Substitutions in a minibinder against a cytochrome P460 domain

The target was a cytochrome P460 domain-containing protein from Myxococcia, and the sequence used may represent only one domain of it. Its site comprised strand residues A120–P123, E129, A131 and T132, loop residues including F99, V138–T144 and P169–P171, and a helix bearing E173, V174, T177, L178 and A181. All structures and outcomes described here were computed, and none rests on a binding measurement.

Target sequence: MPRERKRQRLRHRRGSEEAQVVAAACGAGGGGGGGAGGVADSLPVEVTEASFDCILDGTKVRRFYVKNLLDDLAASVAVAEGEAPLPYPRGTLLQLVPFEAMVKREVGFSEETNDWEFFALLPTDEGTEIATRGNDAVNFLGDTCFECHSAAANNDFVCETDNGCVSLPTPAEVIITLQEADPRCE

Starting binder sequence: MDFTPEQRKRLAEISRRMLMLFFEILKENGYDVDKEYEAFEEYFKQNPDKILTMEDVQRVKDEVEAQ

Modelled complex:
């Protein structure tokens, strides 16, 4: 683990704020490792507009929120916290902001992205609209989510401090505001 | 990227909806973004089929700050 994450800065959010802003549009994650997959790991993960809900209902890990679409939240959180090895398990949903998500699909979904599917979302008080999805998903600025996240290939495509992902101009307090003001949360 | 005219129009509308929602959230949460909100609202009226880029966003923000 990077030294910055070990130095209580996470409790005070001082030493890693610029790096976490870098991860804002690109996502988040943690340490390396491989796992053995079974037949169940190849079963499809269905992702629809109903799969996305209030970001605050997830489990917060550092700056991002973790859910699992397949009832195994504990496994996803353990990977995010560094208690279990990468990659993230099937069904893991990660969000830094309500407008974007990455979902770990079934084994074999996409070798190029280590089975991650990227999403650009429109969260409204009526629910979630999927604006774009997949390996060619683009955010509202026309940039592909995959291109930015490919800098973090050695971290299971999750952008955090020291993963080489591009800095974002969005301050940390704005990110928190977007999370807390998610219109799907009422 | 090669988009059909229909895809380009759809992506342009998505850009508008997401960015205006982003500013609406900030405005409702105490950020002083009224000038940016009005500038981007006018930008989209003048550019209904334009897929927004980071360069476009920065250009509009720079024009607002120069005022």

Below, positions 1–67 refer to the binder, and all higher numbers to the target. In the starting model, the binder's first helix ran across the site from A131 to T177, with Y31 in the following loop against the target helix and L52 and M54 against L141. Each step applied substitutions to the incumbent, the best design up to that point.

Step 1. L21Y with L52F greatly reduced predicted binding. L21 had rested against F99 and P123, and the loop residue L52 against L141, but the variant could not be placed reliably on the target. Aromatic rings may have been too bulky for one or both of these leucine sites.

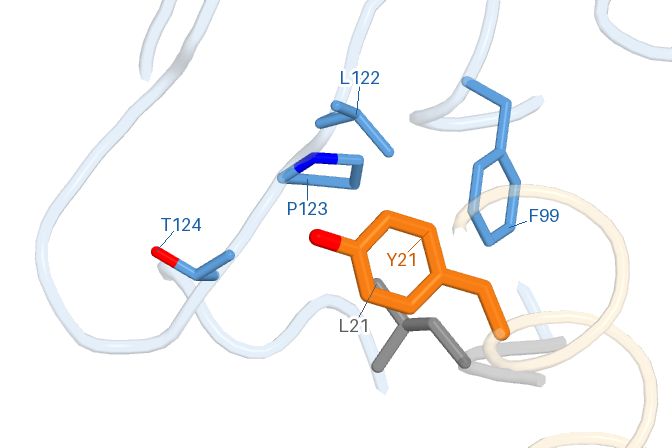
L21Y near target F99, L122, P123 and T124, overlaid on the earlier pose, with the old side chain gray, the new one orange and target residues blue. In every panel, a dashed line is a polar contact in that particular model; some don't hold up in repeat predictions, and the text doesn't count them.

Step 2. L19F with L52F gave a much poorer predicted binder, again without a dependable pose. L19, in the first helix, had only grazed F140. The recurrence of L52F cast suspicion on a ring beside L141, although that substitution was never tested alone.

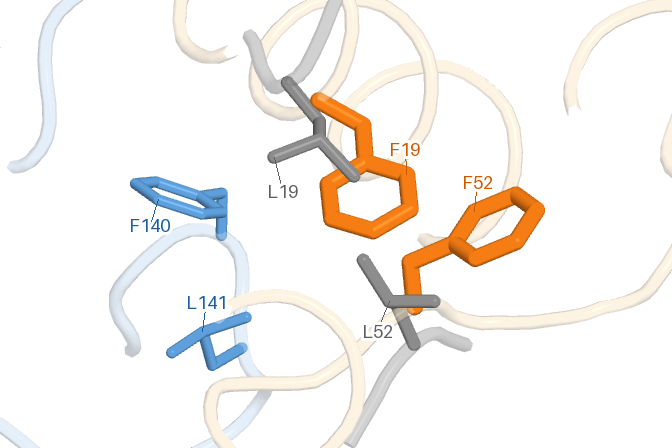
L52F and L19F near target F140 and L141, overlaid on the earlier pose.

Step 3. M1Y, L11S, L52F and T53I together were predicted to impair binding severely. M1, L11 and T53 had made only marginal contacts, with V138, T132 and V138, and L141, respectively. No reliable complex emerged, and L52F was again the common factor.

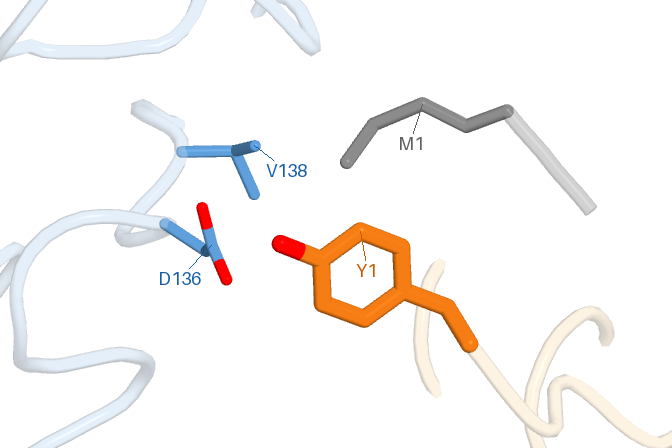
M1Y near target D136 and V138, overlaid on the earlier pose.

Step 4. With R17L, Y31I and I51K, predicted binding was far weaker. R17 had lain against L122 and formed a salt bridge with E129, while Y31 had contacted V174 and hydrogen-bonded to T177. Aliphatic replacements could supply neither polar interaction, which may explain why the pose became uncertain. I51 had been only loosely associated with G142.

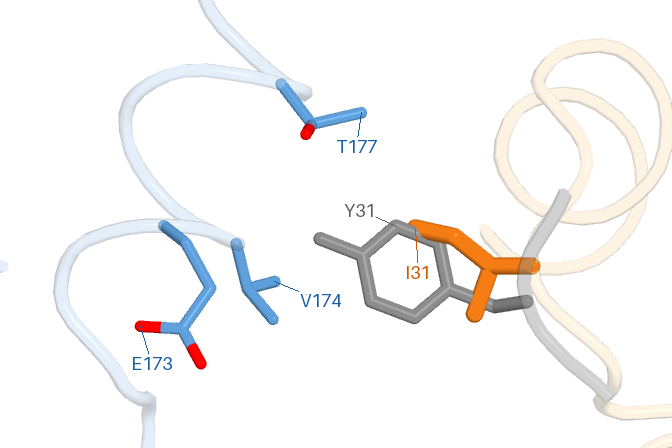
Y31I near target E173, V174 and T177, overlaid on the earlier pose.

Step 5. S15G, R17N, Y31R and V57I sharply reduced predicted binding and left the binder's placement unresolved. Glycine removed the hydroxyl with which S15 could bond to the F140 backbone, asparagine lacked the charge and reach of R17, and arginine replaced the Y31 ring. Any of these could have contributed; V57, in the third helix, had scarcely met L141.

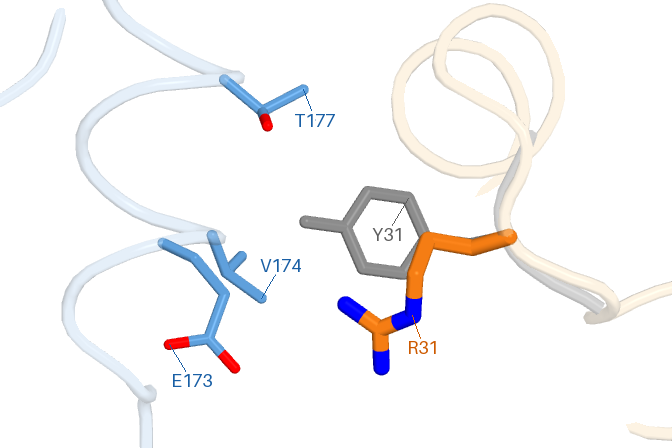
Y31R near target E173, V174 and T177, overlaid on the earlier pose.

Step 6. L26V with L52Y produced a far poorer predicted binder with no trustworthy pose. Valine shortened a first-helix residue that had only brushed V174. Tyrosine at 52 fared as phenylalanine had, consistent with an aromatic ring being unsuitable beside L141.

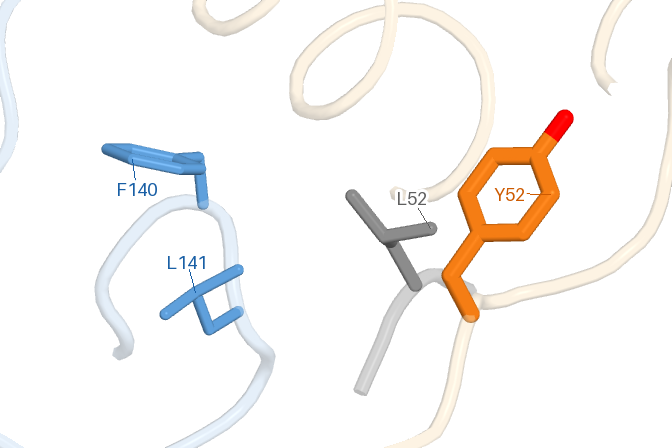
L52Y near target F140 and L141, overlaid on the earlier pose.

Step 7. R17A with I25M was predicted to impair binding greatly. Alanine could not reproduce the contacts of R17 with L122 and E129, and methionine put a flexible chain where the branched I25 had met L178. Without a credible model of the complex, the two effects could not be separated.

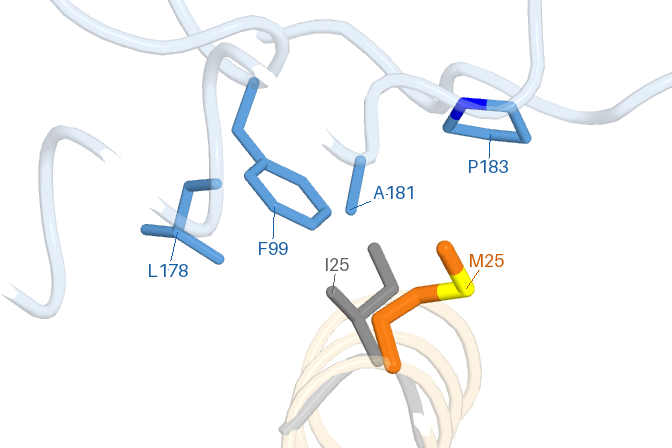
I25M near target F99, L178, A181 and P183, overlaid on the earlier pose.

Step 8. After R17K and N29D, predicted binding was much weaker and the pose ill defined. Lysine kept the positive charge but lacked arginine's broad guanidinium group for pairing with E129. N29 had touched T177, and aspartate there may have been disfavored near the acidic E173.

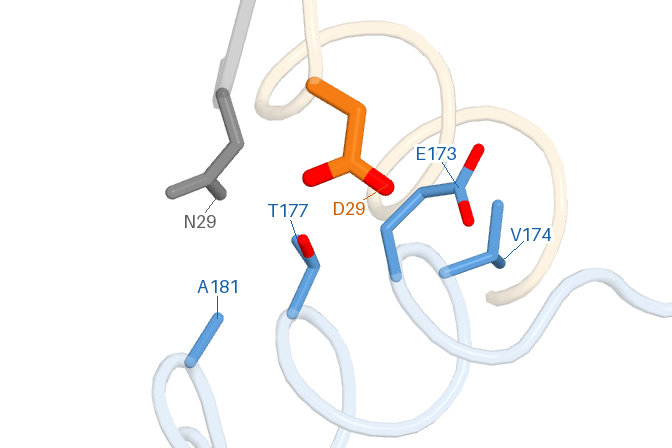
N29D near target E173, V174, T177 and A181, overlaid on the earlier pose.

Step 9. I25V with Y31V strongly reduced predicted binding. Both trimmed side chains facing the target helix, at L178 and at V174 and T177, so lost coverage plausibly explained the absence of a reliable pose. The starting design remained the incumbent.

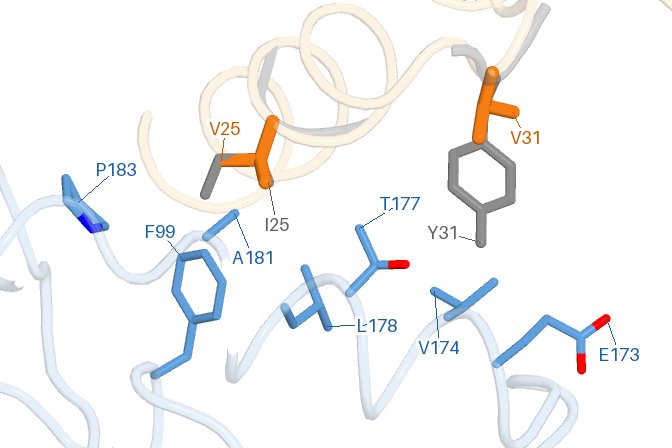
I25V and Y31V near target V174, T177, L178 and A181, overlaid on the earlier pose.

Step 10. I14V, R17Q, Y31L and M54R gave a much poorer predicted binder that could not be docked with confidence. Besides replacing R17 and Y31 again, the set shortened the side chain against A131 and put a charge where M54 had met the hydrophobic L141. No single cause could be assigned.

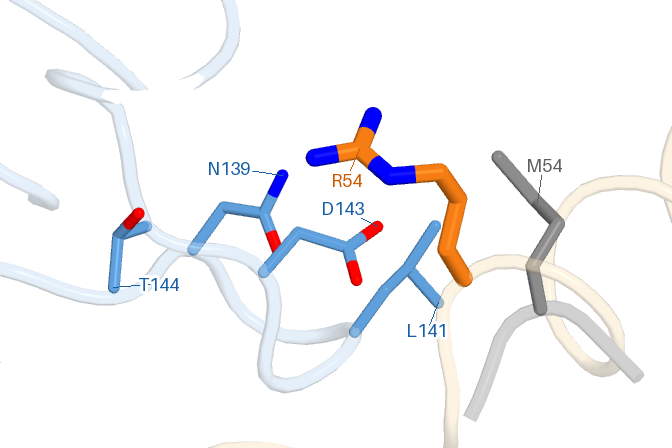
M54R near target N139, L141, D143 and T144, overlaid on the earlier pose.

Step 11. M18Q with F22M improved predicted binding, and the variant became the incumbent. M18 had made nonpolar contacts with F99, L122 and F140. In a shifted pose, Q18 still lay against F99 and L122 and also hydrogen-bonded to the backbone of F99 and L121. M22 reached F99 as well as L178, which F22 had contacted, and L26 gained contact with L178. The pair appeared to satisfy backbone polar groups within a greasy patch while preserving its packing.

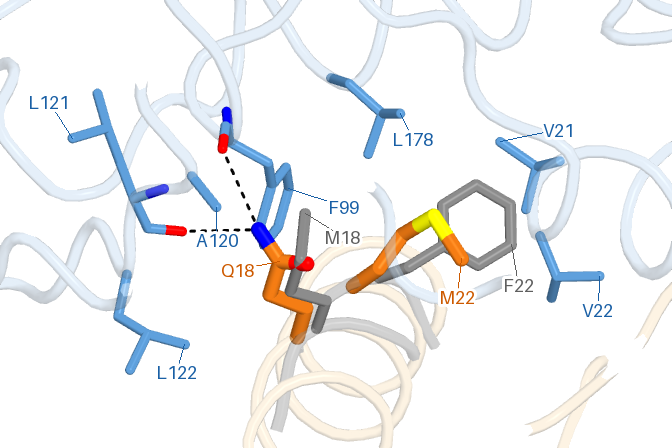
M18Q and F22M near target F99, L121, L122 and L178, with the old binder overlaid on the new pose.

Step 12. L21M with K50R made predicted binding stronger, and both were carried forward. The pose moved again: where L21 had met F99 and P123, M21 met F99 and L122, and S15 lost contact with F140. Neither lysine nor arginine at loop position 50 engaged the target consistently. An unbranched chain at 21 may have fitted more easily, but the contacts did not clearly explain the gain.

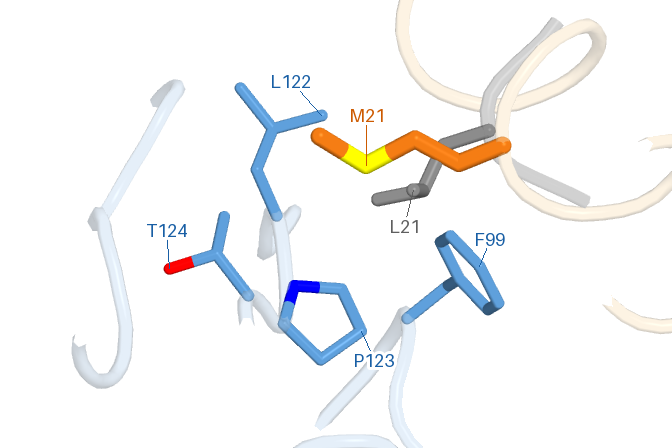
L21M near target F99, L122, P123 and T124.

Step 13. L11H with R17K was predicted to impair binding and was not retained. K17 stayed against L122 but lost the E129 salt bridge, and H11 met V138 where L11 had met F140. As the binder shifted, M1 and F3 left N139 and I14 left F140, while S15, M22 and M54 gained contacts along N139–L141. As in step 8, lysine seemed an inadequate stand-in for arginine.

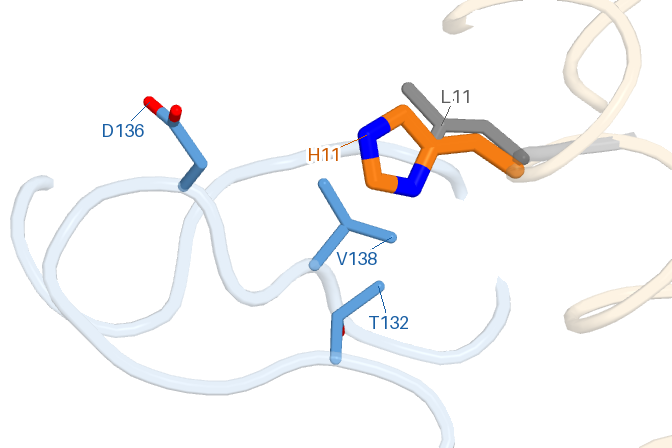
L11H near target T132, D136 and V138, with the old binder overlaid on the new pose.

Step 14. R10F, E36M and I51V yielded a better predicted binder, which became the incumbent. F10 lay against T132, replacing the hydrogen bond from R10 to the A131 backbone. In the second helix, E36 had made no stable contact, whereas M36 reached T170 and V174, plausibly extending the nonpolar interface. V51 exchanged the F140 contact of I51 for packing and a backbone-to-backbone hydrogen bond with G142. The pose shift also moved M1 and F3 from N139 to N135, E147 and D136, and drew L11 off F140. No substitution could be credited individually.

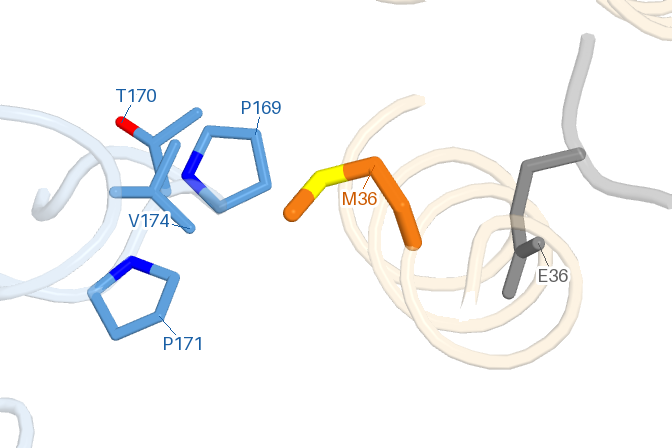
E36M near target P169, T170, P171 and V174, with the old binder overlaid on the new pose.

Step 15. A39G with F44Y, both in the second helix, left predicted binding essentially unchanged, so the incumbent stood. Position 39 only skimmed P169 with either residue. Y44 hydrogen-bonded to the backbone of L141, which F44 had merely grazed, and S15 gained a bond to the G142 backbone. These gains may have been offset by loss of the R17–E129 salt bridge, the M1–E147 hydrogen bond and the L52–L141 contact.

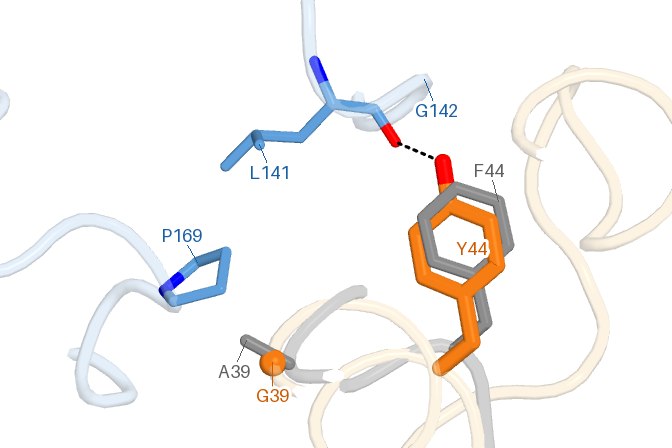
F44Y and A39G near target L141, G142 and P169.

Step 16. With L11H, S15V, F40L and F44Y, predicted binding was improved, and all four were kept. V15 traded the hydrogen bond from S15 to the N139 backbone for nonpolar contact with V138, F140 and G142. H11 added T132 to the V138 contact of L11, Y44 again bonded to the L141 backbone, and R50 gained contact with D143. Conversely, L40 largely gave up the packing of F40 against F140, L141 and P169, M1 left N135 and E147, and Q18 lost a bond to the F140 backbone. L11H and F44Y had appeared earlier without net benefit, suggesting that their value depended on the accompanying substitutions.

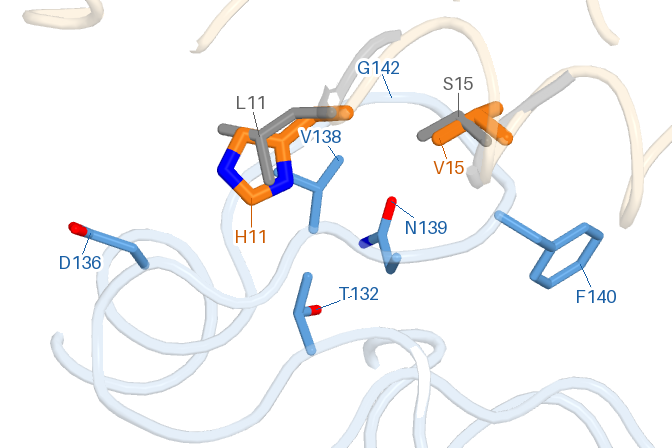
S15V and L11H near target T132, V138, N139, F140 and G142.

Step 17. M21L with Y31V made predicted binding far weaker and was discarded. L21 kept the F99 and P123 contacts of M21 and added L122, but V31 only brushed T177, whereas Y31 had covered E173 and V174. The binder shifted, with I25 moving from A181 to F99 and P183, F3 leaving T144 and H11 leaving T132. Loss of the tyrosine was the likelier cause, given the earlier results at 31.

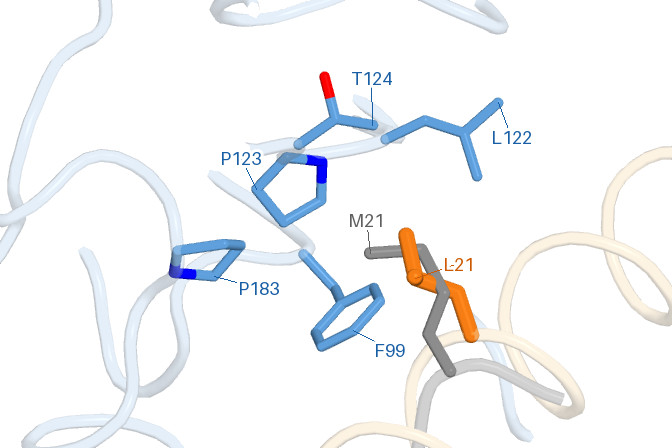
M21L near target F99, L122, P123 and P183.

Step 18. F10M, M21F, K35A and R50K greatly reduced predicted binding. M10 retained little of the T132 contact of F10, A35 lost the salt bridge from K35 to E173, and K50 lost the contacts of R50 with G142 and D143, including a salt bridge to the latter. F21 added P183 to F99 and P123, but the pose shifted and F3 and H11 lost contacts. New contacts of Y31 with T177 and M54 with L141 evidently did not compensate.

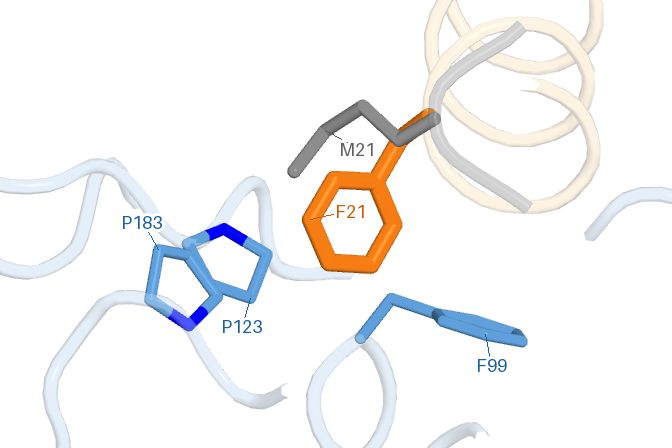
M21F near target F99, P123 and P183.

The best design overall was that of step 16, combining the substitutions of steps 11, 12, 14 and 16. Its predicted binding was far stronger than at the start, and its interface was modelled with confidence.

Final binder sequence: MDFTPEQRKFHAEIVRRQLMMMFEILKENGYDVDKMYEALEEYYKQNPDRVLTMEDVQRVKDEVEAQ

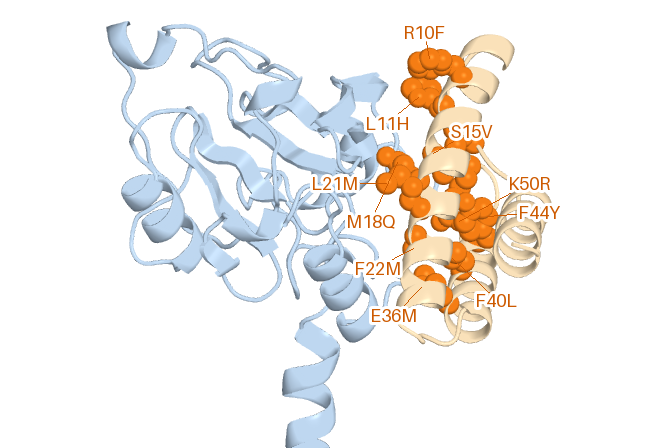
The whole final complex, with the target pale blue, the binder pale orange and side chains that differ from the start as orange spheres.

Because substitutions always came in groups, the preferences at single positions remained inferences. At the center of the site, the predictions favored glutamine at 18 to bond with the F99 and L121 backbone, flexible methionines at 21 and 22 around F99, and arginine at 17 against L122 and E129. Along the target helix they favored nonpolar I25, L26 and M36, the Y31 ring over E173 and V174, and K35 paired with E173. Near A131 and T132 they favored F10, H11 and I14. For the V138–T144 loop they favored F3 and the small nonpolar V15 and V51, tyrosines at 43 and 44 to hydrogen-bond with D143 and the L141 backbone, and arginine at 50 opposite D143.

The predictions argued against replacing R17, even with lysine, against exchanging Y31 for an aliphatic or basic residue, and against aromatic rings at 21 or 52. Overall, they favored close nonpolar packing across the site, with hydrogen bonds to exposed backbone and basic side chains facing its acidic residues.